# Tuning a minibinder against a putative pterin-4-alpha-carbinolamine dehydratase

The target is a putative pterin-4-alpha-carbinolamine dehydratase from Bacteroidota.

Target sequence: MKIYDKTTAQSLLAELKDWIFENDGIEKKFEFKNFNQALAFIVQVGLLAETKNHHPELYNIYNKVSIRLSTHDAKGVTDKDFDLAKAIEKLF

Starting binder sequence: MPTLDELLDELSEAWIETPDLNDPKIQAVFDKFEAVMEAGGEKLLEEAAANFIENPDPAKPEIKVRGDSPEDRQNWRNLGIYAAFVSIEARR

This is the structural model for those sequences.
Amino acid sequence: MKIYDKTTAQSLLAELKDWIFENDGIEKKFEFKNFNQALAFIVQVGLLAETKNHHPELYNIYNKVSIRLSTHDAKGVTDKDFDLAKAIEKLF
Amino acid sequence: MPTLDELLDELSEAWIETPDLNDPKIQAVFDKFEAVMEAGGEKLLEEAAANFIENPDPAKPEIKVRGDSPEDRQNWRNLGIYAAFVSIEARR
Repeated sequence: MKIYDKTTAQSLLAELKDWIFENDGIEKKFEFKNFNQALAFIVQVGLLAETKNHHPELYNIYNKVSIRLSTHDAKGVTDKDFDLAKAIEKLF
Repeated sequence: MPTLDELLDELSEAWIETPDLNDPKIQAVFDKFEAVMEAGGEKLLEEAAANFIENPDPAKPEIKVRGDSPEDRQNWRNLGIYAAFVSIEARR
């Protein structure tokens, strides 16, 4: 499992729209029309996470969803985090 | 009568095959969730939400899930069950 430093992670994030590196993780905020749309996204994120056996931190307030990815065993950002981030982008 | 975990597994399997929540196979799984909800749903919904709903205002719930441990994986599964129930209520 390869752990990325901030500089390398930020370079890889250039390929992802609006993801930022923060606190040894990568993070994006999503906004939807309403709660039902946000919840449908959340369900699909959960299904992706089960498939990949890698789960994000998630915050949802009404129509807003914040996704934070990190690998706690590695205490940082790994290939698993970027793989899941790319899959989540395809849901949006 | 299937358990909610069994229904979530069925939902996950159907979604992997056809990643479209509007697909008839997916909607058929939601119908099974609806049947379980009719049998005892409000209590089941409250139990599913107990570990991650921090704002009791149903118009603006706050959901927080962390994804690092076996316990967090169960919280993600509980979120999927909660989301299925809330999506069913929205269909009515």

All structures and binding effects here are predicted rather than measured, so they may be mistaken.

## Helices 4 and 1 against the target's helical face

The first mutant carries S87L in binder helix 4, where the serine makes no lasting contact with the target. The modelled interaction gets much stronger, and this becomes the parent sequence, the design on which new mutants are built. L87 rests against target N36 and A40. Leucine is longer and greasier than serine, so it probably buries a patch that the small polar side chain leaves uncovered.

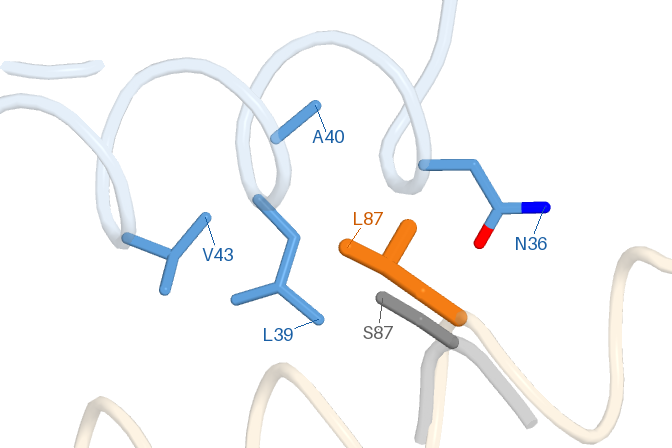
S87L, with the old side chain in gray, the new one in orange, and target N36, L39, A40 and V43 in blue. Dashes in these pictures mark polar contacts in a single prediction; only those that persist from model to model count as bonds in the text.

L8W+S12M changes binder helix 1, where L8 has no stable target partner and S12 only grazes target L47. Together they make the modelled interaction far stronger, and both join the parent sequence. W8 lies against target V43, L47 and E50 and hydrogen bonds to E50, while M12 covers L47 and E50. The added burial seems to outweigh a new close approach between binder D9 and target E50, both negative. This mutant cannot separate the contributions of its mutations.

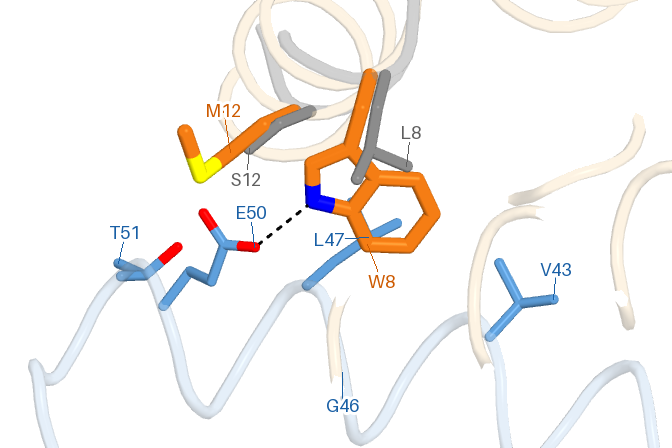
L8W+S12M beside target V43, G46, L47, E50 and T51.

## Strand 1, helix 1 and the loops

In binder strand 1, K64R replaces a lysine that leans on target Y59. The modelled interaction is essentially unchanged, so the parent sequence keeps K64. Arginine meets the same tyrosine, and one long, positive side chain apparently serves about as well as the other.

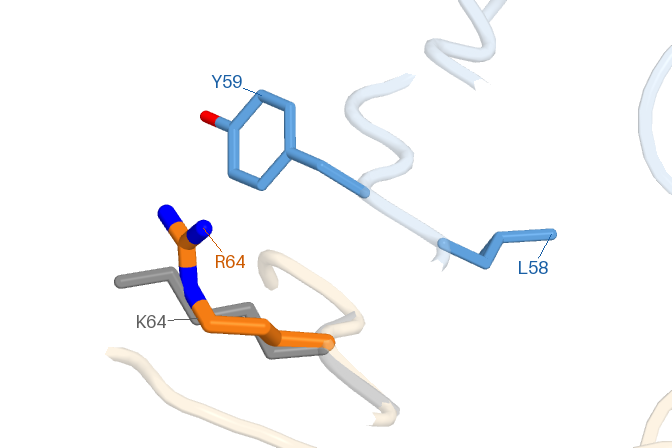
K64R with target L58 and Y59.

W8L+W15M replaces both tryptophans on this face of helix 1. W8 spans target V43, L47 and E50, while W15 touches target Q44, L47, L48 and L91 and hydrogen bonds to Q44. The result is a much weaker modelled interaction, and the mutant is set aside. L8 has no steady hold on the target, and M15 keeps only Q44. Losing the broad rings probably uncovers hydrophobic surface, though the cost of each is unknown.

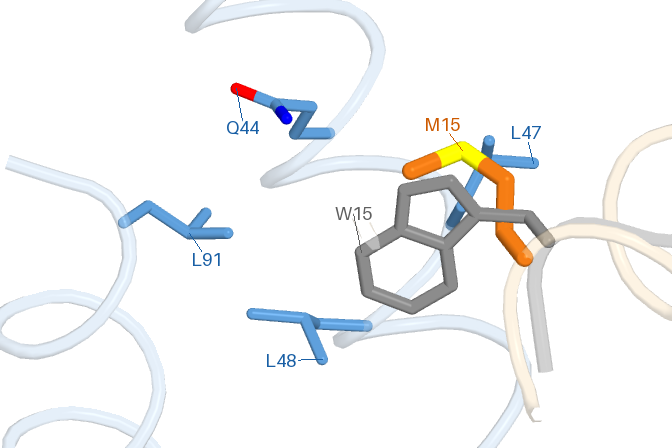
W15M with target Q44, L47, L48 and L91.

Next comes L21K+L87T. In the parent sequence, loop residue L21 sits on target A40, V43 and Q44, and L87 on target N36, L39 and A40. The modelled interaction weakens sharply, so both leucines stay. K21 only brushes Q44, and T87 hardly reaches the leucine's former partners. Binder W15 also loses its hydrogen bond and its contact with target L48 and L91. A charged lysine and a short, polar threonine both look poorly suited to this largely nonpolar patch, but either could dominate the loss.

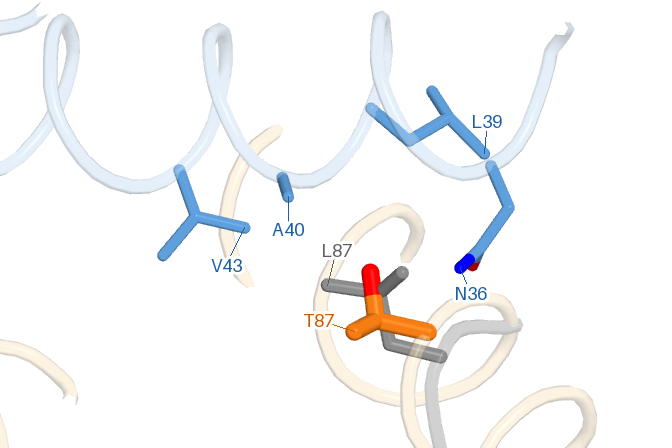
L87T near target N36, L39, A40 and V43.

W15M+E62K alters the tryptophan over target Q44, L47, L48 and L91, along with a binder loop glutamate that touches target Y59 and I61 and hydrogen bonds to Y59. With this pair the modelled interaction is far weaker, and neither mutation is kept. M15 reaches only Q44 and L47, and K62 only I61. The hydrogen bonds at both positions vanish, as does the one from binder W8 to target E50. Reduced packing and lost polar contacts may both contribute.

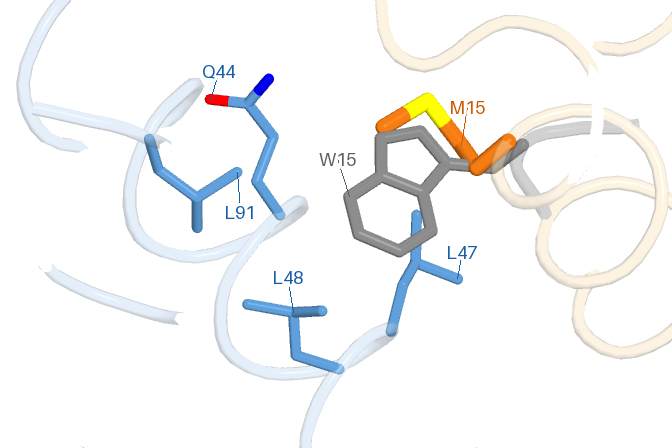
W15M among target Q44, L47, L48 and L91.

V65R changes a strand 1 valine whose backbone hydrogen bonds to the backbone of target L58. This mutation alone makes the modelled interaction much weaker, and valine remains. R65 loses that bond and merely skims target P56 and E57, while the nearby binder loop loses contacts with target Y59 and Y62. Arginine has the same backbone groups as valine, so the likely problem is a long, charged side chain that disturbs the alignment of the strands.

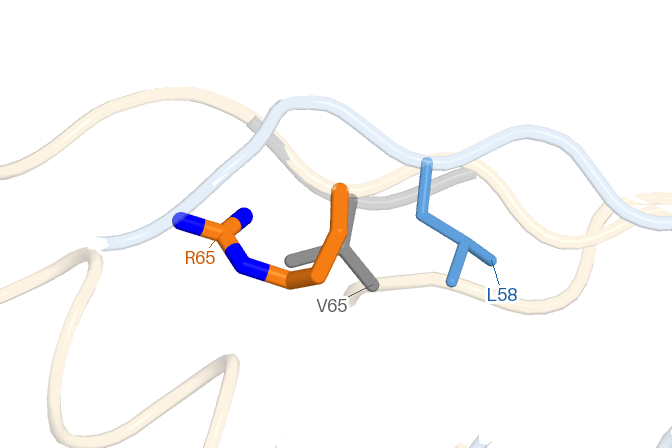
V65R next to target L58.

W8L+A28E removes the tryptophan that covers target V43, L47 and E50, and changes a binder helix 2 alanine with no regular target contact. The modelled interaction gets far weaker, leaving the parent sequence as it is. L8 just grazes L47, and E28 finds no partner on the target. That points to the missing tryptophan as the main cause, although an effect of E28 on the binder's own fold cannot be excluded.

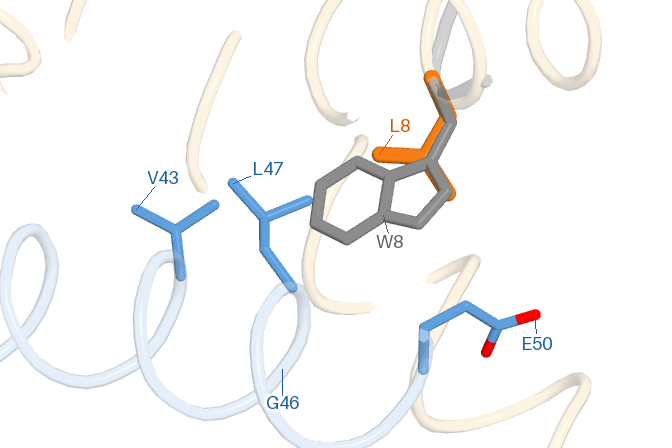
W8L with target V43, G46, L47 and E50.

## Helix 4 and the strand pairing

A83F puts an aromatic ring in place of a helix 4 alanine that sits against target L39. A much weaker modelled interaction follows, and the alanine is retained. F83 touches target I42 as well as L39, but binder L87 loses target N36, and binder A59 loses a backbone hydrogen bond to target Y62. The ring may be too large for the space, pushing other parts of the interface out of position.

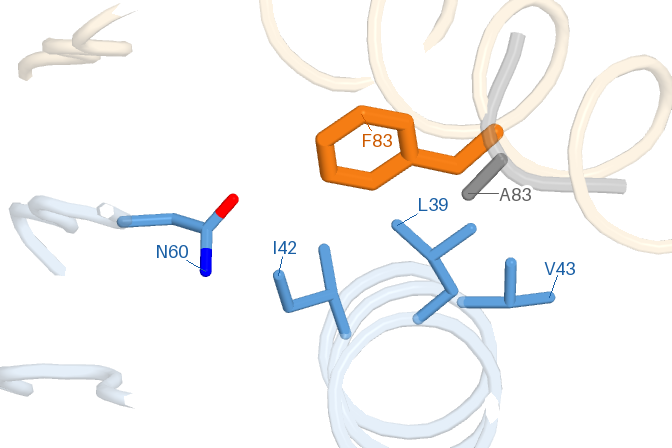
A83F amid target L39, I42, V43 and N60.

I63L+A84I combines changes in strand 1 and helix 4. Binder I63 lies against target N60 and pairs with its backbone, while A84 scarcely reaches target V43. The modelled interaction gets stronger, and both mutations enter the parent sequence. L63 preserves the contacts with N60, and I84 now settles onto V43. Better hydrophobic cover of that valine is a plausible reason, but neither mutation is tested alone.

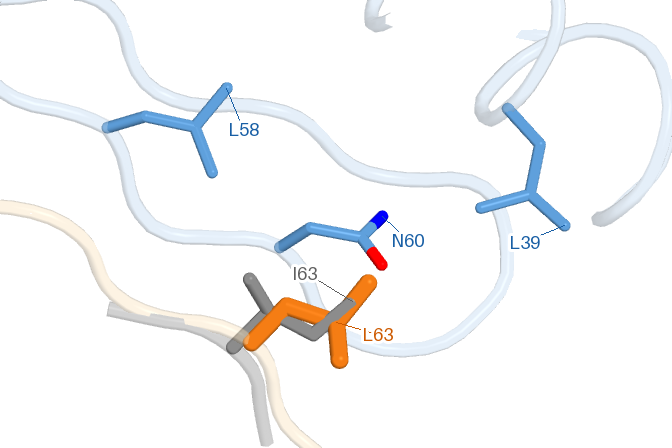
I63L with target L39, L58 and N60.

In R66N+I84W, the binder gives up a loop arginine in faint contact with target E57 and the isoleucine on target V43. This greatly weakens the modelled interaction, and the pair is dropped. N66 brushes target P56 and E57, and W84 still rests on V43, so the contacts do not explain the loss. Crowding by tryptophan is one possibility.

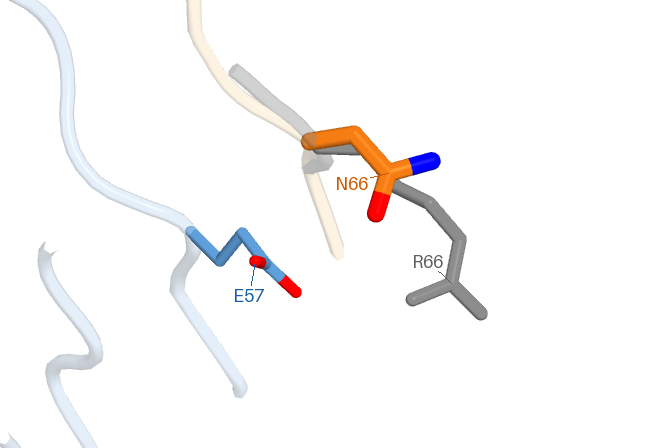
R66N beside target E57.

## Around target E50, L47 and N60

M12R+L87W replaces the binder methionine on target L47 and E50 and the leucine on target N36, L39 and A40. The modelled interaction comes out weaker, so the parent sequence stands. R12 keeps the methionine's partners and adds a salt bridge to E50, whereas W87 holds N36 and A40 but loses L39. Tryptophan may fit less neatly than leucine, or arginine may pay a price for burying its charge. Either way, a new salt bridge does not guarantee a net gain.

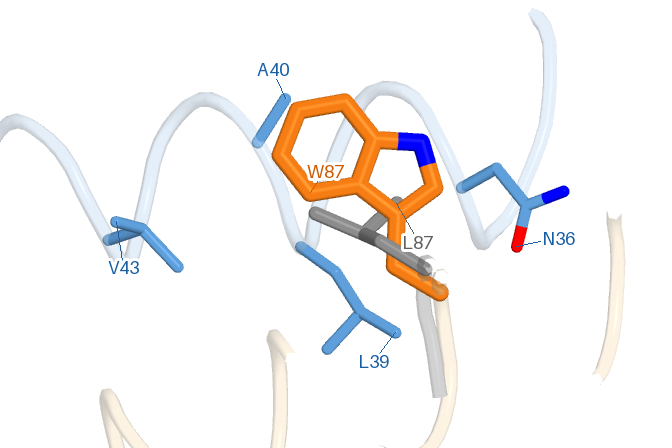
L87W against target N36, L39, A40 and V43.

On binder helix 4, L79Y changes a leucine that contacts target I42. The modelled interaction gets weaker, and L79 stays. The tyrosine keeps I42, reaches target L58 and hydrogen bonds to target N60, while binder L63 stops packing against N60. The larger, more polar side chain may be intruding on the strand pairing, at a cost its new contacts do not repay.

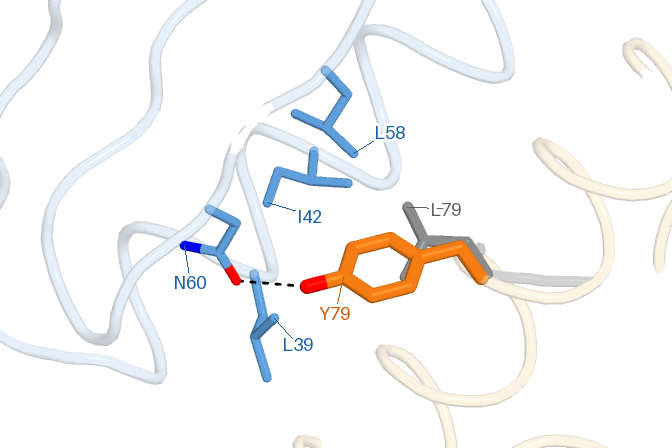
L79Y with target L39, I42, L58 and N60.

W15F puts a smaller aromatic in place of the binder tryptophan that covers target Q44, L47, L48 and L91. The modelled interaction holds about level, and the parent sequence keeps W15. F15 retains Q44, L47 and L48, without the L91 contact or the hydrogen bond to Q44. Nearby, binder W8 trades packing on target V43 and E50 for G46, and binder I16 meets target T51. Aromatic packing seems to matter more at position 15 than the hydrogen bond, though these adjustments may compensate.

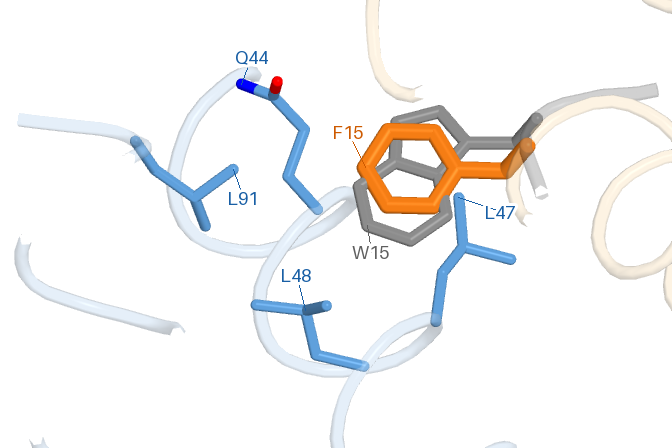
W15F alongside target Q44, L47, L48 and L91.

K64L+L79Y changes a binder lysine that now only skims target L58 and Y59, together with the leucine on target I42. The pair gives a weaker modelled interaction and is not carried forward. Y79 contacts target L39, I42 and L58 and again hydrogen bonds to N60. L64 lies against L58 and N60 and pairs with the L58 backbone, while binder E62 takes over the backbone bond to N60 from L63. The strand appears to slip by one residue, an arrangement that does not rescue the tyrosine.

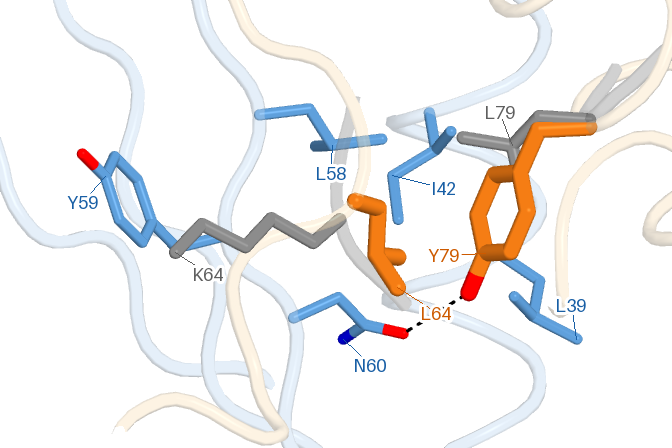
K64L+L79Y with target L39, I42, L58, Y59 and N60.

E62W+R77N replaces two charged binder residues. E62 touches target Y59 and I61 and hydrogen bonds to Y59, and R77 in helix 4 forms a salt bridge with target E50. The modelled interaction becomes much weaker, so both original residues remain. W62 keeps only I61, and N77 hardly reaches E50. Binder W8 also lets go of E50, and M12 of target L47. Losing polar anchors in separate regions probably loosens the fit, although their shares cannot be separated.

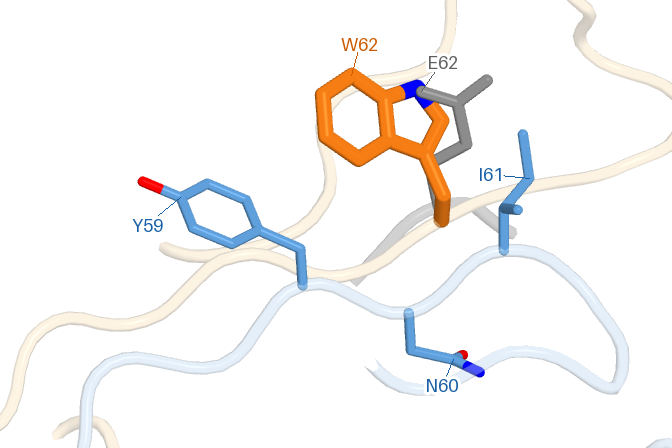
E62W near target Y59, N60 and I61.

## What this target wants from a binder

The best design in the series carries L8W+S12M+I63L+A84I+S87L. Its modelled interaction is far stronger than that of the starting binder, and its interface is predicted with confidence.

Final binder sequence: MPTLDELWDELMEAWIETPDLNDPKIQAVFDKFEAVMEAGGEKLLEEAAANFIENPDPAKPELKVRGDSPEDRQNWRNLGIYAIFVLIEARR

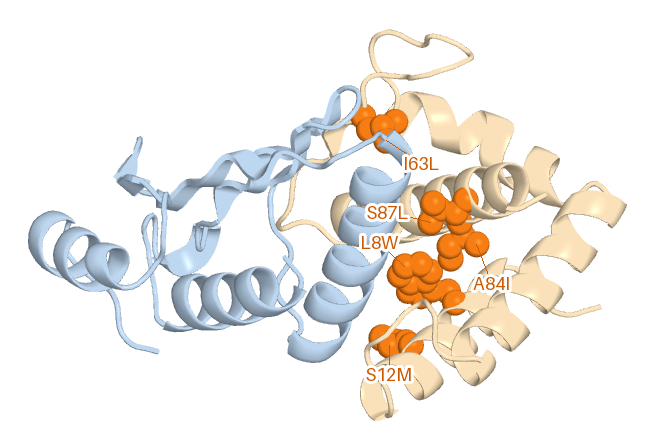
The whole final complex, with the target in pale blue, the binder in pale orange and the side chains that differ from the start as orange spheres.

The predictions favor broad hydrophobic cover of the target's helical face from N36 to E50. On binder helix 1, that means tryptophan at position 8, accompanied by methionine at 12, and an aromatic at 15, where phenylalanine does about as well as tryptophan. Binder L21, L79, I84 and L87 supply medium-sized nonpolar side chains, with a small alanine at 83. Binder W76 lies across target V45, G46, H55, P56 and L58, though no mutant tests its importance.

Along the target's strand, the models favor backbone pairing from binder L63 and V65 to target N60 and L58, with either lysine or arginine at binder position 64. They also favor keeping binder E62 against target Y59 and binder R77 against target E50, although that evidence comes from paired mutations.

The clearest things to avoid, according to the predictions, are arginine at binder position 65, tyrosine at 79 and phenylalanine at 83. Paired mutations also argue against leucine at 8, methionine at 15, lysine at 21, threonine at 87 and tryptophan at 84 or 87. Added bulk appears to help where it covers open target surface, and to hurt where it disturbs neighbors that already fit.